The target is 1,4-dihydroxy-2-naphthoyl-CoA hydrolase from Bacteroides.

Target sequence: MGNLGIQYTYASSGRIEAVMPVDKRTRQPFGILHGGATLALAETVAGMGSILICEPDEIIVGMQVSGNHLSSAHEGDTVRAVGTIIHKGRSSHVWNVDVFTSTDKLISSIRVVNSVLKKK

Starting minibinder: SNAERQALIDETFAQFDALRASVDEKADKGLLKLSKREIKDLQDAVDDGREILKRVDKKFQAGDFDAYFEPAMEQVLVILKNAQATLDEGAAQ

A model of the two together, with the target as the first chain:
Amino acid sequence: MGNLGIQYTYASSGRIEAVMPVDKRTRQPFGILHGGATLALAETVAGMGSILICEPDEIIVGMQVSGNHLSSAHEGDTVRAVGTIIHKGRSSHVWNVDVFTSTDKLISSIRVVNSVLKKK
Amino acid sequence: SNAERQALIDETFAQFDALRASVDEKADKGLLKLSKREIKDLQDAVDDGREILKRVDKKFQAGDFDAYFEPAMEQVLVILKNAQATLDEGAAQ
């Protein structure tokens, strides 16, 4: 998680924002943000969001990540993820995570589903 | 270390409590340029942040939270910082 340089910038129940630099840790060889790094960012944001709102006896487990890669971000930029919960159920959380360039160009829109399990 | 992590948790609880007390005092004295709804929302945000910290504390005490502790506390501290900023702006000239 720290390997990608993700830094959280906003948090509340049901909303998490974070930034991530586009550099050699997250880019493809030609300086374009790797789509897999974008998905990792979305999973990280949604996972932490679910952890912050779940009960102490609940465990959050990633179930599904799916999304559309809509545009490119280039090395030297810092992307911003905005995670918003759209469903908080007894056994699942569904998050929408949109990722933007520093100039607010939408580059990815990602749906993350987390399972909610009881510890004991 | 676990002692340092517990100290951070304990300090952060104290910071939430002090922040809530400051919001309440300034609201009661009419010192905030915030609507009644905005004051309520700020109080709720502080209470929500403290409840999140309570969950983090309980997960930390359970002993299988090592990978999540630092990012979870980062989020808790962001909540605290944002609520403090809202109070400071409401109290400014």

All structures here are computer models, and every effect on binding is predicted from those modelled interfaces rather than measured.

## Variant 1: R55Y and Y68K

With R55Y in binder helix 2 and Y68K in helix 3, the design is expected to be a weaker binder than the start. Originally, R55 grazes the target's L52 through E55, and Y68 rests against the target's I51. The variant cannot be placed reliably, so its contacts are unknown. Trading a ring for a charged side chain beside isoleucine is a plausible cost, but either swap could be responsible. The start remains the current lead.

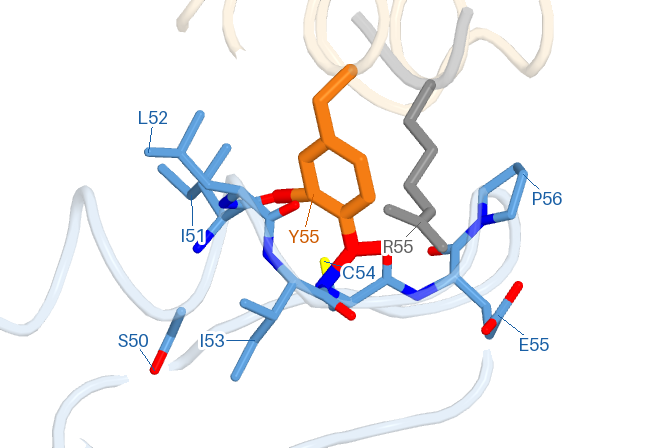
R55Y beside target residues S50 through P56, with the old side chain in gray, the new one in orange and the target in blue. The close-ups each come from a single predicted structure, whose polar contacts are dashed; the text goes by what most predictions agree on, which may be fewer bonds.

## Variant 2: P71E and V78I

These helix 3 swaps give what is expected to be a much stronger binder. P71 touches only the target's M48, whereas E71 keeps that contact and also lies against the target's Y8 and hydrogen-bonds to it. I78, one carbon larger than valine, keeps the target's Y10 and reaches Y8 too.

Better engagement of Y8 probably helps, and removing a proline may steady the helix, though the credit cannot be divided. Both swaps go into the current lead.

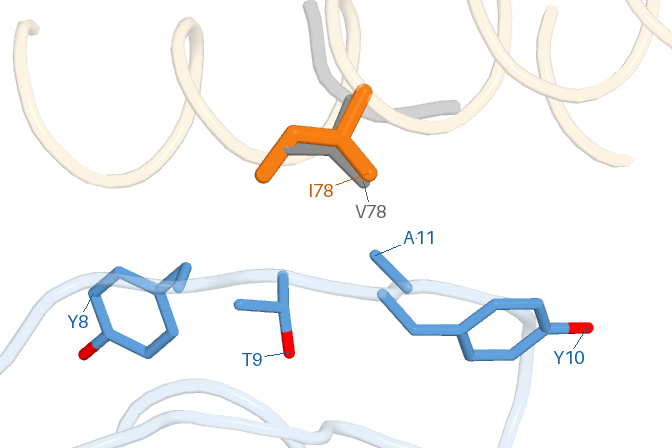
V78I next to target residues Y8, T9, Y10 and A11.

## Variant 3: K59V and Q75M

Combining K59V in helix 2 with Q75M in helix 3 is expected to make a much weaker binder than the current lead. K59 hydrogen-bonds to the backbone of target E55 and leans on P56. Valine cannot make that bond and only brushes P56.

M75 keeps the glutamine's contacts with target Y8, M48 and L52 and adds A11 and I16, while binder F65 loses target I51. Extra hydrophobic contact at one position is no guarantee of a better interface overall. Neither swap is kept.

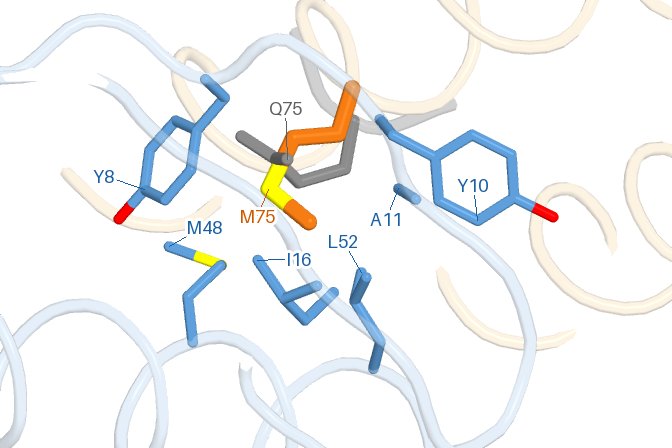
Q75M among target residues Y8, A11, I16, M48 and L52.

## Variant 4: R55E and E74Q

A much weaker binder is expected from this pair. In the current lead, R55 skims the target's L52, I53 and C54, and E74 sits against its Y8. No dependable binding pose emerges for the variant. Reversing the charge at binder position 55 might repel the nearby target E55, but that is conjecture, and E74Q could also contribute. The lead stays as it is.

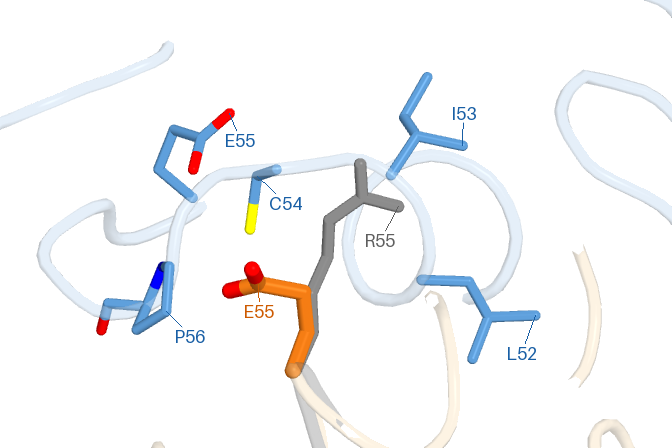
R55E near target residues L52 through P56, with the variant overlaid on the earlier design's pose.

## Variant 5: I79V and N82M

Swapping in I79V and N82M, further along helix 3, is expected to yield a much weaker binder. I79 lies against A11 and S12 of a target strand, and N82 lightly meets T9 through A11. Valine has less reach, and methionine lacks asparagine's hydrogen-bonding amide. Either might matter, but the modelled pose is too uncertain to tell, and both are dropped.

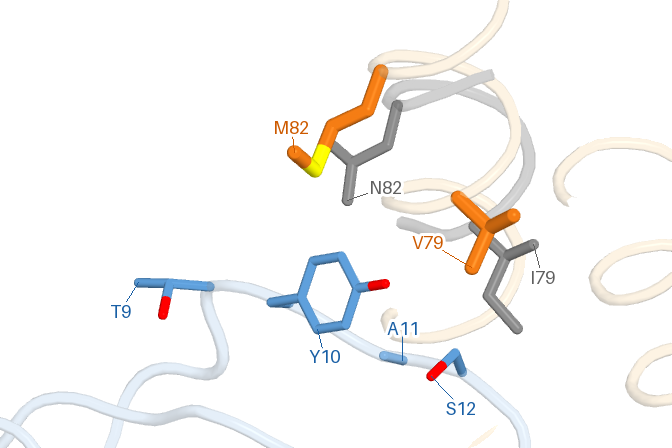
I79V and N82M along target residues T9, Y10, A11 and S12.

## Variant 6: A67E and Q75V

The variant carrying A67E and Q75V in helix 3 is expected to be a stronger binder. Position 67 has no lasting contact with the target as either residue. V75 keeps the target's Y8 and L52 but gives up M48. Elsewhere, binder R55 settles against target I53, I78 meets T9, and N82 hydrogen-bonds to the T9 backbone, while binder I52 and I79 lose target S13 and S12, respectively.

A compact nonpolar side chain may let the helix seat better on this hydrophobic patch, although an indirect effect of A67E cannot be excluded. Both swaps join the current lead.

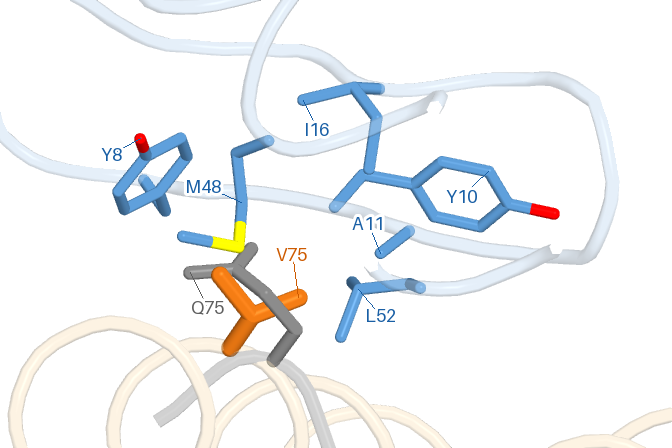
Q75V facing target residues Y8, I16, M48 and L52.

## Variant 7: E71D and E74D

Shortening both glutamates to aspartate is expected to produce a weaker binder. D71 still touches the target's Y8 but loses the hydrogen bond to it and the contact with M48. D74 no longer makes even the faint contact that E74 has with target Q7 and Y8, and binder D64 slips off target K119. Since the charges are unchanged, reach seems the likely issue. The glutamates stay.

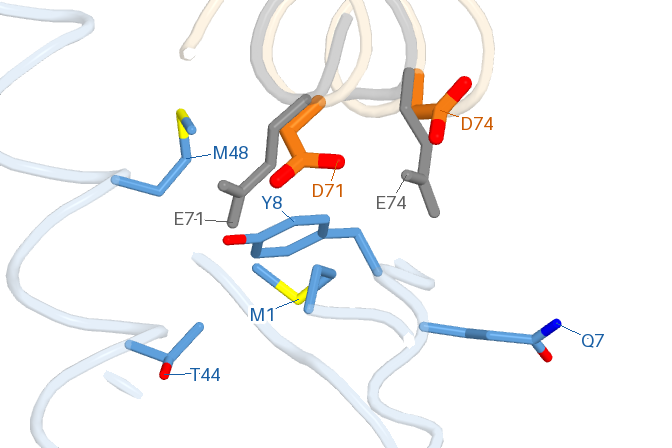
E71D and E74D near target residues Q7, Y8, T44 and M48.

## Variant 8: A62D

With A62D, at the end of helix 2, the design is expected to bind about as well as the current lead. The alanine just grazes target K119, and the aspartate grazes K119 and P56. No salt bridge appears, so merely placing an acid near a lysine seems to offer little here. The swap is not carried forward.

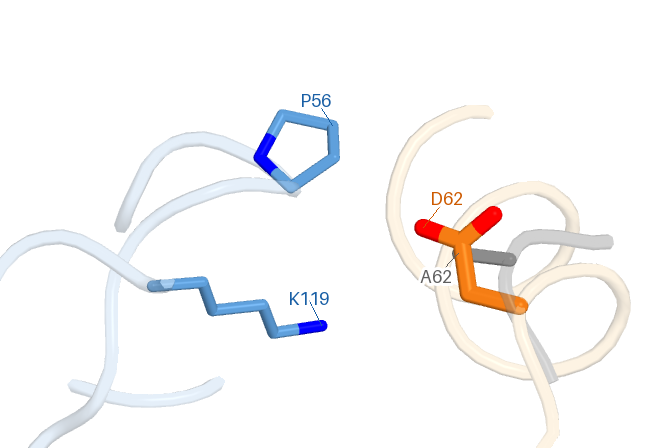
A62D beside target residues P56 and K119.

## Variant 9: I52K

I52K in helix 2 is expected to make the design a stronger binder. The isoleucine touches the target's S12 and L52, and the lysine keeps only L52. Meanwhile, binder D48 picks up target S12, K59 adds a hydrogen bond to the backbone of target E58, and A72 meets target M48.

Lysine's carbon chain can cover a leucine while its charged tip stays in water. The new contacts all lie elsewhere, however, so the benefit may come from a small shift in how the binder sits. This variant becomes the current lead.

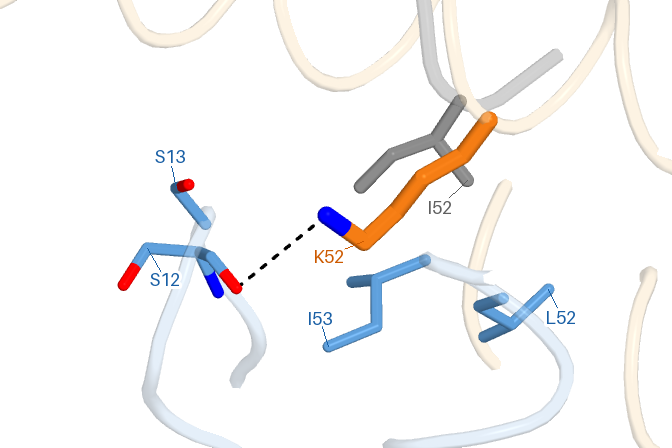
I52K near target residues S12, S13, L52 and I53.

## Variant 10: D48E and E71W

Together, D48E in helix 2 and E71W in helix 3 are expected to give a much weaker binder. In the current lead, D48 rests on target S12, and E71 hydrogen-bonds to target Y8 while touching both Y8 and M48. The variant has no trustworthy pose to inspect. Tryptophan may be too bulky for the glutamate's place, but the longer acid at 48 cannot be cleared of blame. Both swaps are discarded.

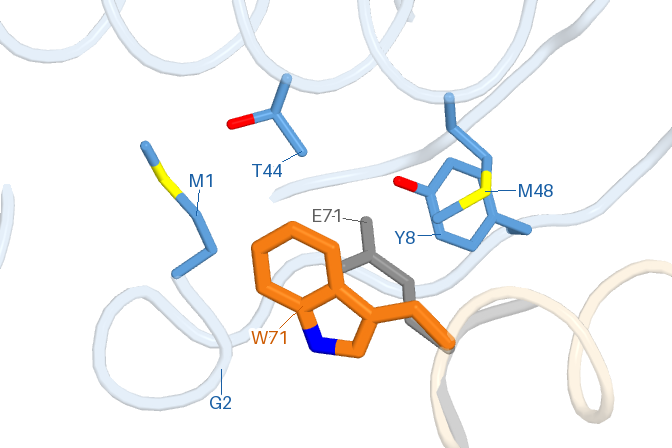
E71W with target residues Y8, T44 and M48.

## Variant 11: K52V and E71I

This pair of branched hydrophobic swaps is expected to leave a much weaker binder. V52 touches target S12 and L52. I71 keeps target M48 but loses Y8 entirely, and binder E74 loses its hydrogen bond to the Y8 backbone. Binder K59 trades the target's E58 backbone for that of C54, and R55 comes close to the like-charged target K88.

The weakened hold on Y8 is a likely cause, alongside removal of the helpful lysine at 52. The current lead is unchanged.

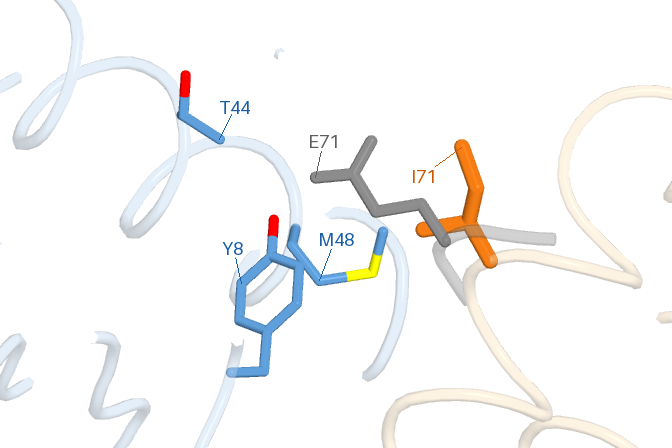
E71I facing target residues Y8, T44 and M48.

## Variant 12: K58I

Little change in binding is expected from K58I in helix 2. Lysine and isoleucine both lie against the target's P56, which suggests that this contact needs only a stretch of hydrocarbon. The neighbouring binder K59 loses its hydrogen bond to the target E55 backbone without evident cost. The lead keeps K58.

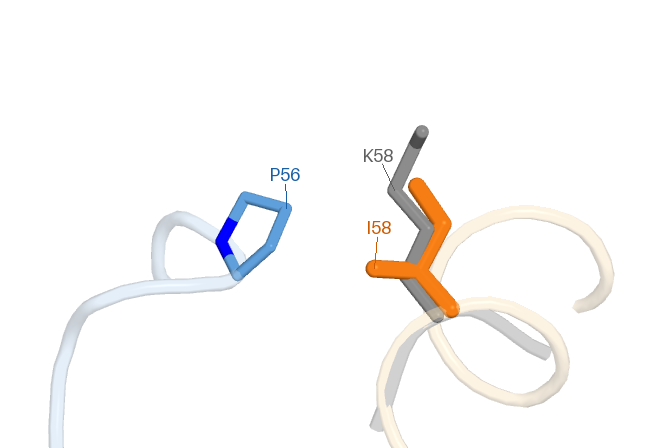
K58I against target residue P56.

## Variant 13: A72W

A72W alone, in helix 3, is expected to make a much weaker binder. The alanine fits against M48 on the target helix, whereas the tryptophan contacts I51 instead. Binder V75 and I78 gain target M48 and Y10, but D48 loses S12, and K59 loses both P56 and the E55 backbone bond.

The large ring probably pushes the binder out of its seat, disturbing helix 2 as well. Alanine is retained.

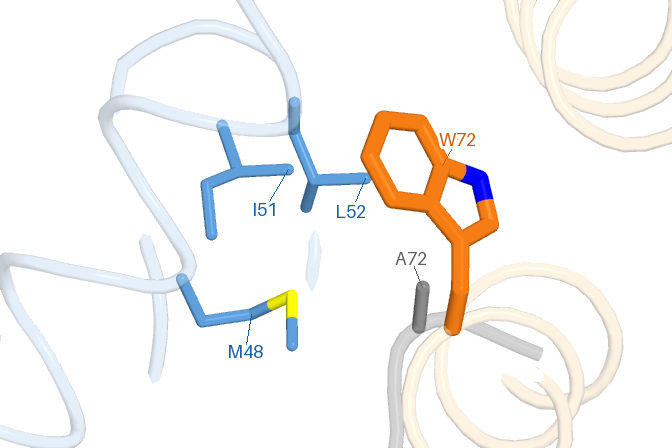
A72W among target residues M48, I51 and L52.

## Variant 14: K59I

The single swap K59I is expected to give a weaker binder. Isoleucine preserves the contact with target P56 but cannot replace lysine's hydrogen bonds to the backbone of target E55 and E58. With no other contacts changing, this points to the amine at the end of the long side chain as the useful feature. K59 stays in the current lead.

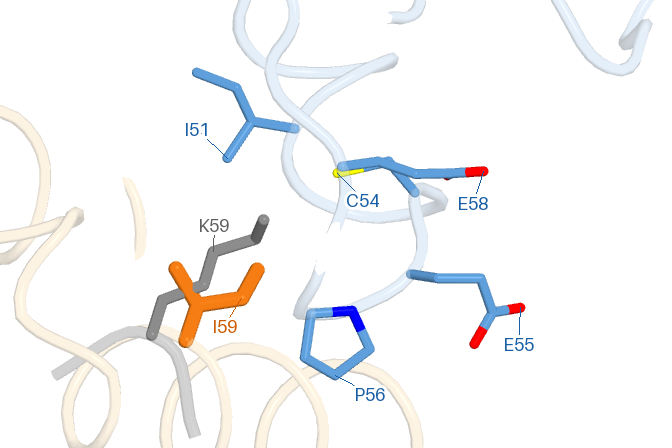
K59I beside target residues E55, P56 and E58.

## Variant 15: K59E and E71Q

When K59E is paired with E71Q, a much weaker binder is expected. E59 forms a salt bridge with target K119 but abandons P56 and the E55 and E58 backbone. Q71 still lies against target Y8 and M48, without the hydrogen bond.

Binder R55 picks up the target E55 backbone, and Y68 and I78 gain contacts, but D48 loses target S12 and N82 loses its bond to T9. The new salt bridge apparently cannot offset the combined losses, and neither swap is adopted.

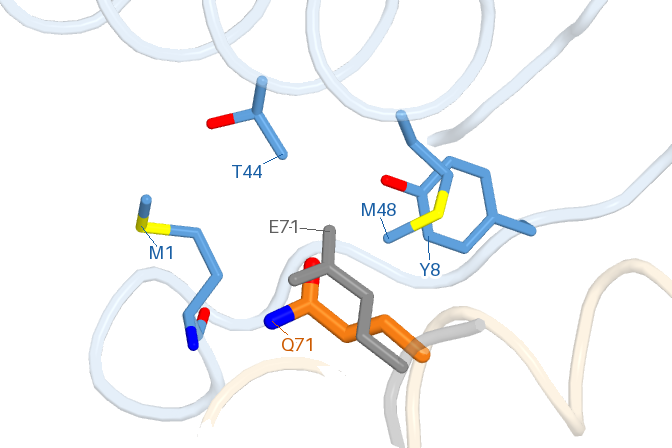
E71Q near target residues Y8, T44 and M48.

## Variant 16: K59F

With phenylalanine in place of K59, the design is expected to be a weaker binder. The ring spreads over target I51, E55 and P56, and binder R55 gains target L52, but the lysine's backbone hydrogen bonds are gone. As with isoleucine, nonpolar contact seems a poor substitute for the amine at this loop. The lead is left alone.

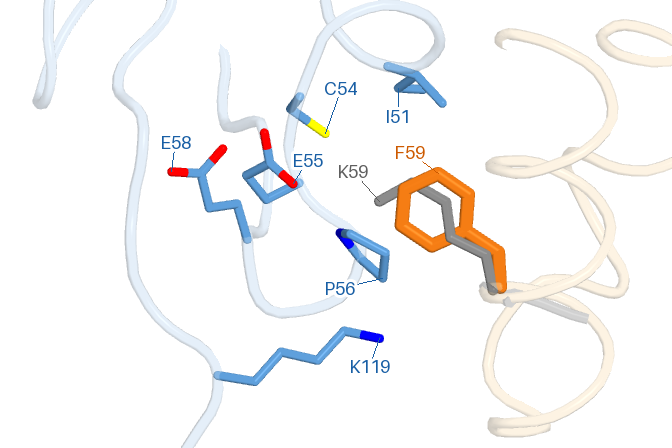
K59F against target residues I51, E55, P56 and E58.

## Variant 17: K52I and E71P

Returning these positions to their starting residues is expected to produce a much weaker binder. I52 still touches target L52, but the contacts that arrived with lysine, made by binder D48, K59 and A72, disappear. P71 keeps target M48 and loses Y8, although binder I78 now reaches that tyrosine.

The drop is more pronounced than the gain from I52K alone, which suggests that E71 matters in its own right. K52 and E71 both remain.

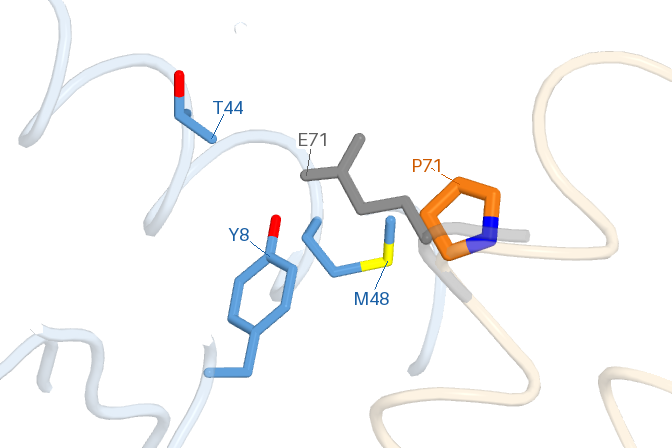
E71P facing target residues Y8, T44 and M48.

## Variant 18: K59Y and E74L

K59Y with E74L is expected to be a much weaker binder than the current lead. Y59 covers target I51, E55 and P56 and hydrogen-bonds to the backbone of I51 and C54, in place of E55 and E58. L74 makes no consistent target contact, whereas E74 lies against Y8 and bonds to its backbone.

Tyrosine's new bonds may not be equivalent to lysine's, and the loss at Y8 may add to the cost. The two effects cannot be separated, and neither swap is kept.

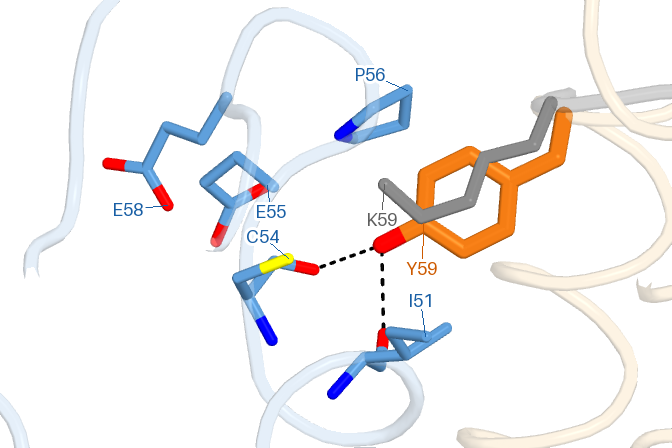
K59Y beside target residues I51, C54, E55, P56 and E58.

## What this target wants

The best design overall is variant 9, which carries I52K, A67E, P71E, Q75V and I78 from the V78I swap. Its interface is modelled with confidence, and it is expected to be a much stronger binder than the start.

Final sequence: SNAERQALIDETFAQFDALRASVDEKADKGLLKLSKREIKDLQDAVDDGREKLKRVDKKFQAGDFDEYFEEAMEVVLIILKNAQATLDEGAAQ

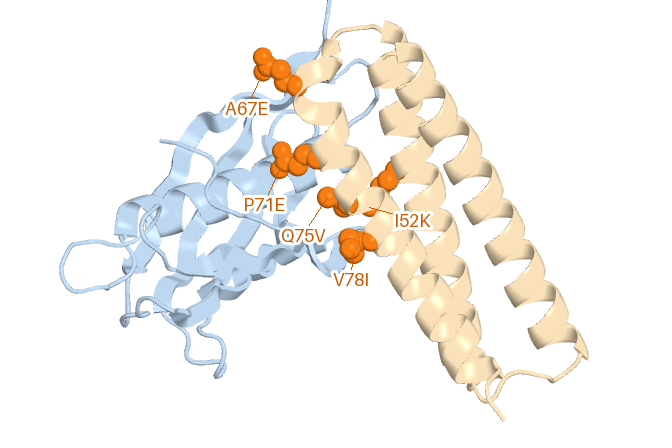
The final complex, with the target in pale blue, the binder in pale orange and the side chains that differ from the start as orange spheres.

On helix 3, the predictions favor glutamates at 71 and 74, long enough to hydrogen-bond with the target's Y8 and its backbone, although neither was changed alone. They favor a small residue at 72 against target M48, and probably a compact hydrophobe at 75 against Y8, I16 and L52. Binder F65 and Y68 cover target I51, D64 pairs with K119, and I78, I79 and N82 follow the strand from T9 to A11. These contacts are part of the best model, but their individual value is untested.

On helix 2, the predictions favor lysine at 52, beside target L52, and lysine at 59, donating hydrogen bonds to the backbone of target E55 and E58. Binder R55 forms a salt bridge with target E55 in the final model and looks worth keeping. Positions 58 and 62 tolerate the swaps tried.

The clearest things to avoid are a bulky ring at 72 and a hydrophobic replacement for K59, followed by swaps that loosen the hold on Y8. Side chains with the right reach and hydrogen-bonding groups generally fare better in these predictions than added hydrophobic bulk.